# Editing a minibinder against a Bacteroidales thioesterase superfamily protein

The starting design was a 69-residue minibinder modelled against a thioesterase superfamily protein from Bacteroidales. All structures were computed, and the effect of each edit was inferred from those predictions rather than measured.

Target sequence: MKQPIKYQYGLTLKVRDYECDLQGVVNNSNYQCYMEHTRHEFWLALGDSFAEMHEEGLDLFVYKVSITYHRSLRSGDTFHTALRARREGAKLIFDQVIVRSDGVKCASGVIEAVAVQNGRTTRGECFDGIMARAEAYSESHPYDLTIL

Starting binder: VRRPYVIVRFFDADGNFEEVRASSAKEVTFPYDPDAGPLRVEYIPVGGRDAAELREAFASVTVNLRALQ

Backbone model:
Amino acid sequence: MKQPIKYQYGLTLKVRDYECDLQGVVNNSNYQCYMEHTRHEFWLALGDSFAEMHEEGLDLFVYKVSITYHRSLRSGDTFHTALRARREGAKLIFDQVIVRSDGVKCASGVIEAVAVQNGRTTRGECFDGIMARAEAYSESHPYDLTIL
Amino acid sequence: VRRPYVIVRFFDADGNFEEVRASSAKEVTFPYDPDAGPLRVEYIPVGGRDAAELREAFASVTVNLRALQ
Repeated sequence: MKQPIKYQYGLTLKVRDYECDLQGVVNNSNYQCYMEHTRHEFWLALGDSFAEMHEEGLDLFVYKVSITYHRSLRSGDTFHTALRARREGAKLIFDQVIVRSDGVKCASGVIEAVAVQNGRTTRGECFDGIMARAEAYSESHPYDLTIL
Repeated sequence: VRRPYVIVRFFDADGNFEEVRASSAKEVTFPYDPDAGPLRVEYIPVGGRDAAELREAFASVTVNLRALQ
């Protein structure tokens, strides 16, 4: 039985010309920027920020990014960038997707992170509160994404 | 040496991969043809990172998302 991902949060963005190469194709580094931006905006929506976490001595350390590229984004394309956060032991995992406005999946990603506090990797207890807020946010702000 | 770099893995359909190291001193370009199927890439930053260092390390990698010319 296939279990589709229930995304908790998403944004609608438009590709800008300067994000593209000379043939109008979005460079791979911008996909990572779109995904990072989505994570930051999600934290903000939950009442947190990575900047405030850092000031309190707690940093999110991304140690692996896996991206599958399906179709290119091009200059002027409008797209949705969505995510779901989950725990795996001490890890915080973001399942992310980039979908063109016509429903074509352009990219998917799995971003793996740990919390570092006072120079040490934690067991991820610091995520428990924000994960509960993420679930409550998703229930009160349903997000639907159509992927063909 | 504490210079940041990224290990980049390019996967085929069978789950086998080629692995290269990329940094600001050595950019990596991988050809990609969307009509041949999805391209799966793993990026593993090395050298301990805050958010700015991660952005810089990832920016040192170019995956060419166009078909071979």

The binder's fourth strand lay along a target strand, with binder L39, V41 and Y43 making backbone hydrogen bonds to target Y69, I67 and V65. From the binder's helix, F58 rested on target Q32 and V65. Its fifth strand ran past target N28 toward the loop carrying D21, Q23 and V25.

## Trial 1: R49->K

Binder R49, in a loop, had no persistent contact with the target. With lysine there, the binder was predicted to hold the target about as tightly, and the starting design remained the running best. K49 found no partner either, which probably made the two positive side chains interchangeable. Binder E42 lost its salt bridge to target K64 without evident cost.

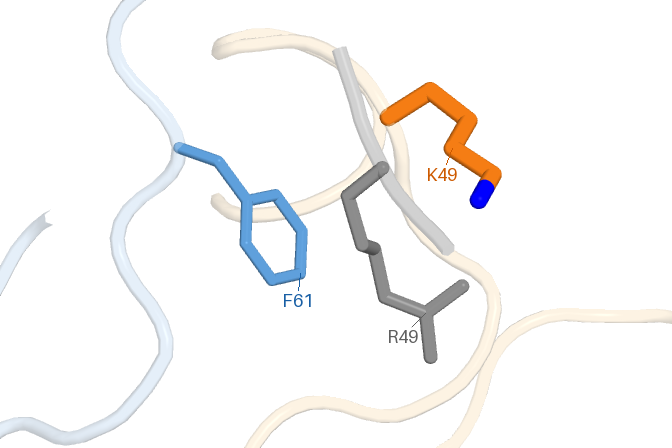
R49->K near target F61, with the old side chain gray, the new one orange and target residues blue. In every panel, a dashed line is a polar contact in that particular model; the description keeps to bonds found in a majority of the models.

## Trial 2: P45->H

Binder P45, on the fourth strand, lay against target Y63. Histidine worsened predicted binding and was dropped. H45 touched target F61 and Y63 and added a backbone hydrogen bond to Y63, but binder Y43, V61 and L65 each lost contact elsewhere. Proline's rigidity may have helped position the wider interface.

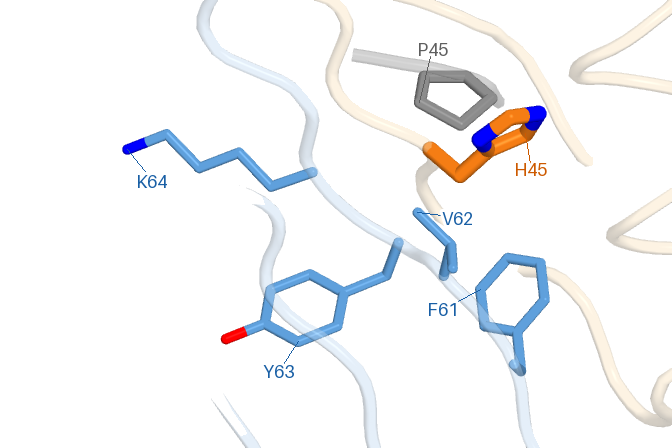
P45->H with target F61, V62, Y63 and K64.

## Trial 3: F58->I

Binder F58 reached from the helix to target Q32 and V65. The isoleucine variant was a weaker predicted hit than the running best and was set aside. I58 kept V65 but not Q32, suggesting that the shorter, branched side chain could not span the space the ring had filled.

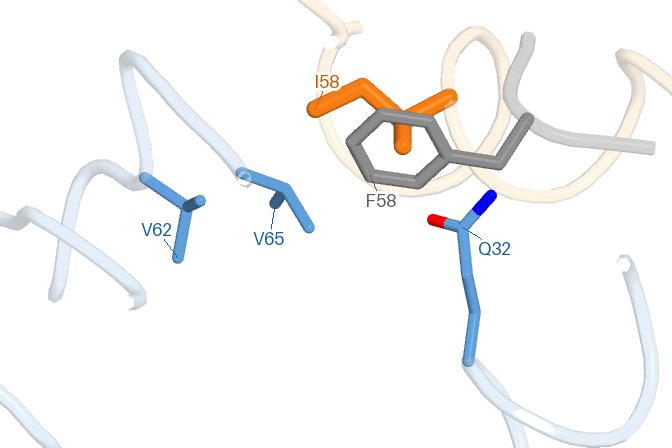
F58->I with target Q32, V62 and V65.

## Trial 4: V41->F

Binder V41 paired with the backbone of target I67 and leaned on Y69. With phenylalanine, modelled recognition was poorer, so valine stayed. F41 kept both interactions, while binder L65 lost target Y31 and binder R66 lost target V25. The larger ring may have crowded the fifth strand.

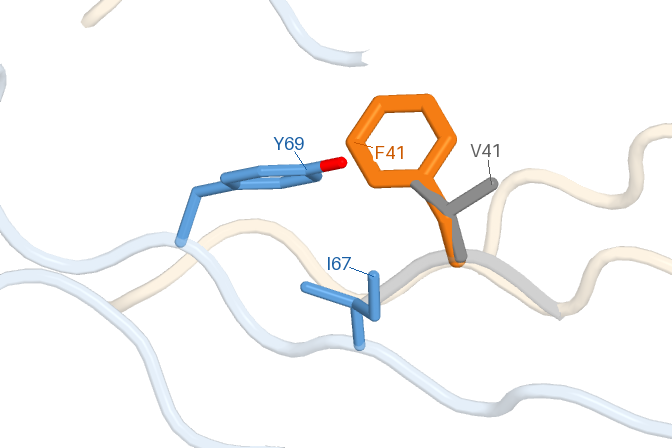
V41->F with target I67 and Y69.

## Trial 5: E42->S

Binder E42 lay across target K64 and S66, forming a salt bridge with the lysine. Serine gave far poorer predicted binding and was rejected. S42 hydrogen-bonded to S66 but no longer met K64. Since the salt bridge had lapsed harmlessly in trial 1, glutamate's length probably mattered as well as its charge.

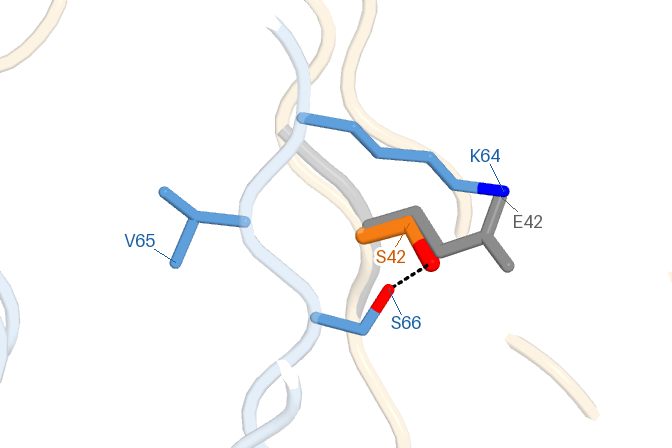
E42->S with target K64, V65 and S66.

## Trial 6: P45->D

This trial returned to binder P45 and its contact with target Y63. Aspartate probably left the binder gripping less tightly in the model, and proline was retained. Like histidine, D45 gained a backbone hydrogen bond to Y63, while binder Y43 lost target I67 and binder V61 lost target N28. The same losses from such different side chains pointed to proline's shape as the useful feature.

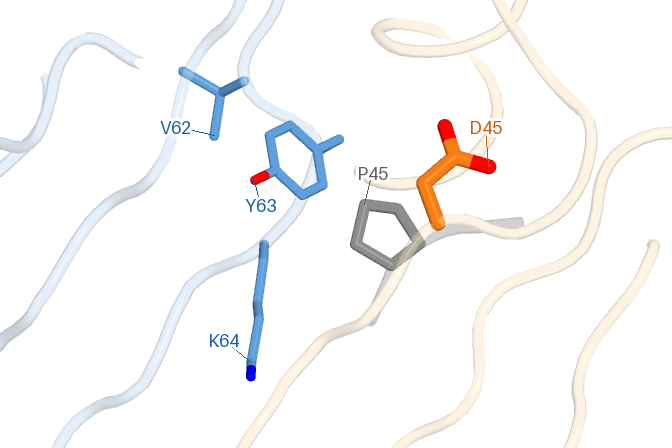
P45->D with target V62, Y63 and K64.

## Trial 7: A51->F

Binder A51, in the helix, had no lasting contact with the target. Phenylalanine improved predicted binding, and this variant became the running best. F51 settled against target F61, V116, G119 and T121, and binder L54 also met F61. Burying a ring on this largely nonpolar patch apparently outweighed several losses, including the salt bridge from binder R55 to target E36.

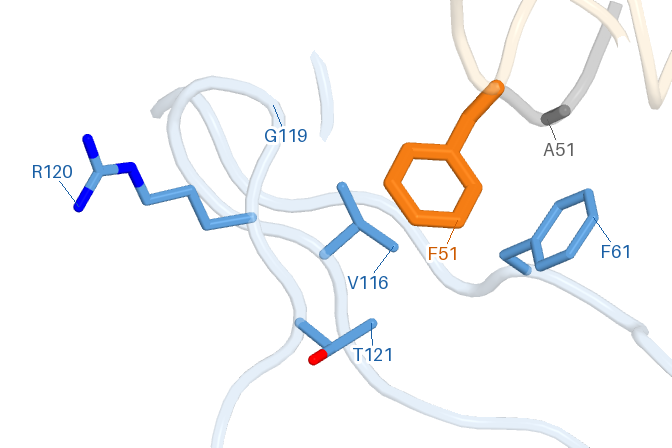
A51->F with target F61, V116, G119, R120 and T121, the old binder overlaid on the new pose.

## Trial 8: E42->N

Binder E42 still covered target K64 and S66 and paired with the lysine's charge. The asparagine variant was a weaker predicted hit and was not kept. N42 touched and hydrogen-bonded to S66, but both it and binder I44 lost K64. As with serine, a shorter, neutral side chain seemed a poor substitute beside that lysine.

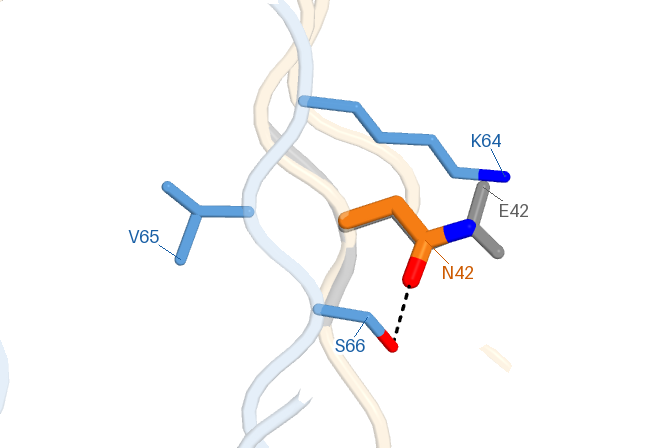
E42->N with target K64, V65 and S66.

## Trial 9: I44->E

In the running best, binder I44 rested on target K64. With glutamate, modelled recognition fell, and the edit was discarded. E44 made no salt bridge with the lysine and only grazed target Y63. This position probably suited nonpolar contact with lysine's carbon chain better than a second negative charge.

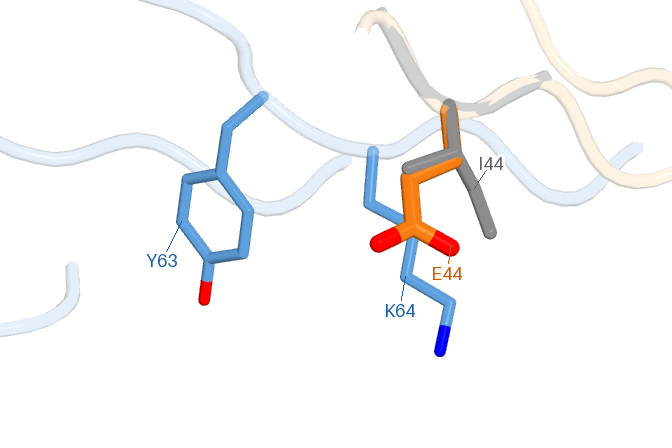
I44->E with target Y63 and K64.

## Trial 10: A67->L

Binder A67, on the fifth strand, had no regular partner on the target. Leucine gave better predicted binding and joined F51 in the running best. The L67 backbone hydrogen-bonded to target Q23, and binder N64 gained a hydrogen bond to target N27. Alanine has the same backbone groups, so leucine presumably helped by seating the strand differently.

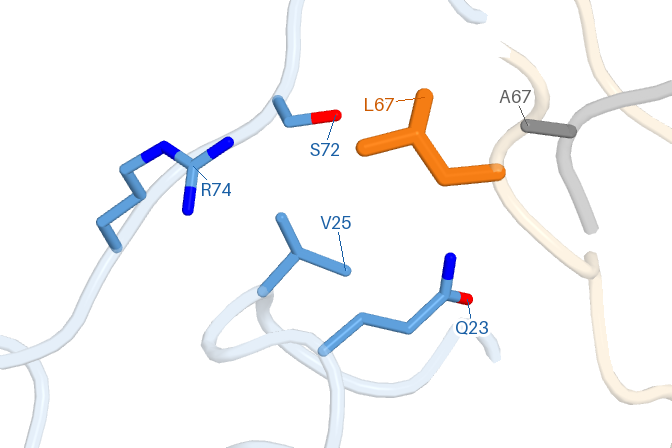
A67->L with target Q23, V25, S72 and R74.

## Trial 11: L39->N

Binder L39 paired through its backbone with target Y69. Asparagine was predicted to bind far less tightly, so leucine stayed. The pairing survived, leaving the local contacts unable to explain the drop. Binder Y32, I44 and V63 all lost interactions, hinting that leucine had supported the binder's own structure.

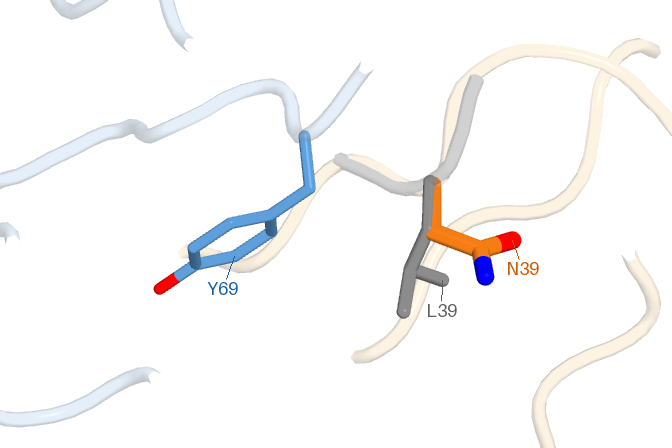
L39->N with target Y69.

## Trial 12: F51->Y

Binder F51 sat against target F61, V116, G119 and T121. Tyrosine worsened predicted binding and was not adopted. Y51 retained only F61. The added hydroxyl may have been too bulky or too polar to let the ring settle into the rest of the patch.

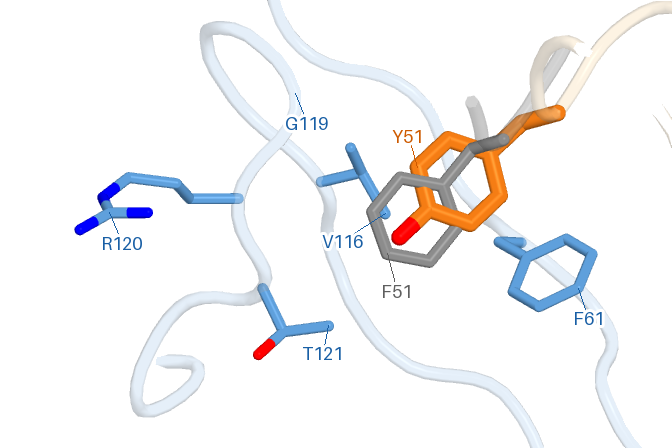
F51->Y with target F61, V116, G119, R120 and T121.

## Trial 13: N64->E

Binder N64, on the fifth strand, hydrogen-bonded to target N27. The glutamate variant was a weaker predicted hit and was dropped. E64 lost that bond and merely brushed target N28. Glutamate is longer and lacks asparagine's side-chain hydrogen-bond donor, and either difference could have spoiled the match.

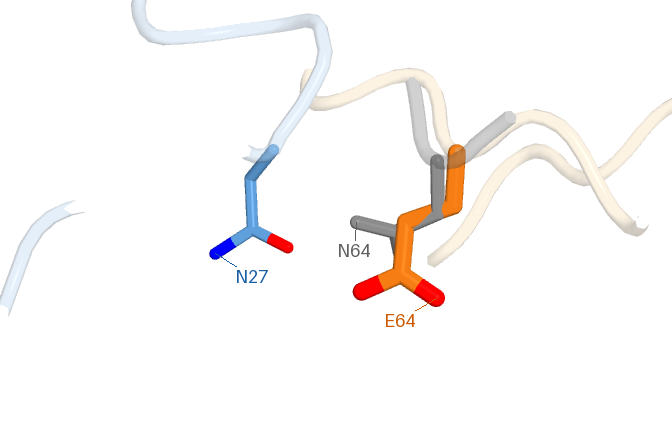
N64->E with target N27.

## Trial 14: F51->S

This edit again replaced binder F51, the ring against target F61, V116, G119 and T121. With serine, modelled recognition was far poorer, and phenylalanine remained. S51 held no contact with the target. Together with the alanine and tyrosine results, this suggested that the patch favored a side chain both large and nonpolar.

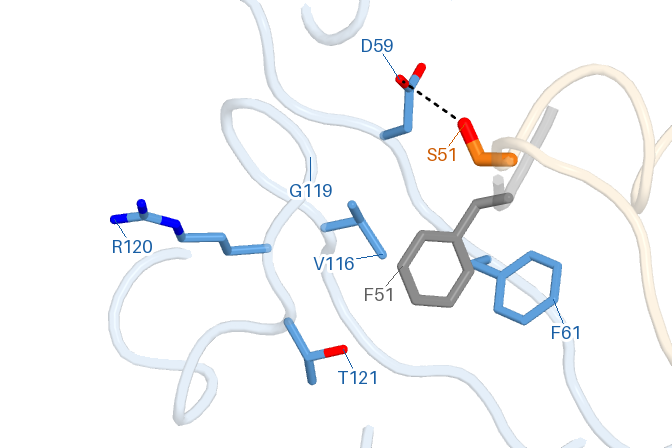
F51->S with target D59, F61, V116, G119, R120 and T121.

## Trial 15: N64->G

Here the side chain of binder N64, hydrogen-bonded to target N27, was removed. Glycine gave poorer predicted binding and was rejected. G64 scarcely reached target N28, and binder L67 lost its bond to target Q23. The N27 bond was the likely common loss with glutamate, and glycine may also have loosened the strand.

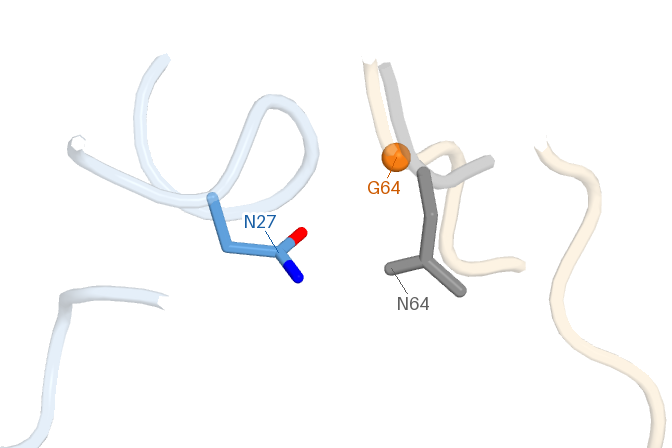
N64->G with target N27.

## Trial 16: Y32->E

Binder Y32, on the third strand, lay against target Y69 and hydrogen-bonded to the backbone of Y69 and H70. Glutamate was predicted to bind far less tightly and was discarded. E32 kept no stable contact, the binder shifted, and its bonds to target N27 and Q23 disappeared. Tyrosine's ring and hydroxyl had probably anchored this end of the interface.

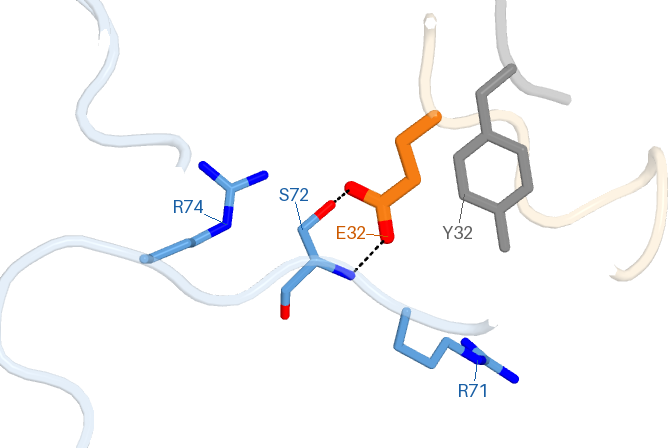
Y32->E with target R71, S72 and R74, the old binder overlaid on the new pose.

## Trial 17: Y43->Q

In the running best, binder Y43 hydrogen-bonded to target N28 and Q32, pressed on Q32 and V65, and paired with the V65 backbone. Glutamine improved predicted binding and was carried forward. Q43 kept the hydrogen bonds without the ring's packing. Binder R40 gained a hydrogen bond to target S66, and the binder L65 backbone gained one to target N27, though some other contacts faded. The slimmer amide may have satisfied the same polar partners while letting its neighbors settle.

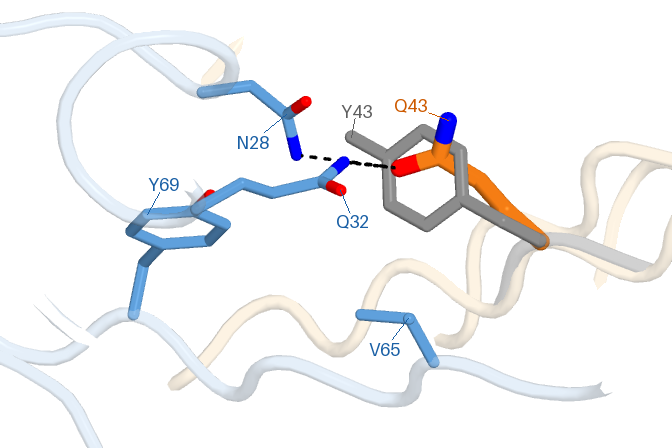
Y43->Q with target N28, Q32, V65 and Y69.

## The resulting design

The best design carried Y43->Q/A51->F/A67->L. Its predicted binding was far better than the start's, and its interface was modelled with confidence.

Final binder: VRRPYVIVRFFDADGNFEEVRASSAKEVTFPYDPDAGPLRVEQIPVGGRDFAELREAFASVTVNLRLLQ

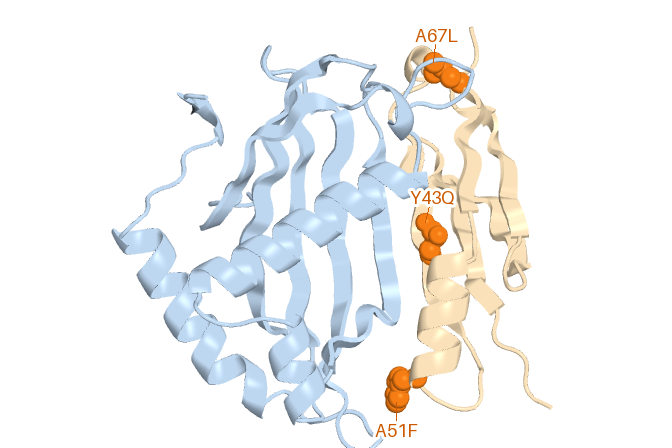
The whole final complex, with the target pale blue, the binder pale orange and side chains that differ from the start as orange spheres.

## What this target wants from a binder

The predictions favor a binder strand paired with the backbone of target V65, I67 and Y69. Along it, they prefer leucine at binder 39, compact valine at 41, glutamate at 42 and isoleucine at 44 for target K64, glutamine at 43 for target N28 and Q32, and proline at 45.

Around that strand, they favor phenylalanine at binder 51 for the target F61 and V116 patch, another at 58 over target V65, and tyrosine at 32 beside target Y69 and H70. The fifth strand did best with asparagine at 64 facing target N27 and leucine at 67 near target Q23 and V25.

The predictions argue most strongly against serine at binder 42 or 51, asparagine at 39 and glutamate at 32. They also discourage extra bulk at 41, a hydroxyl on the ring at 51, glutamate at 44 or 64, glycine at 64, and trading proline 45 for an additional backbone hydrogen bond.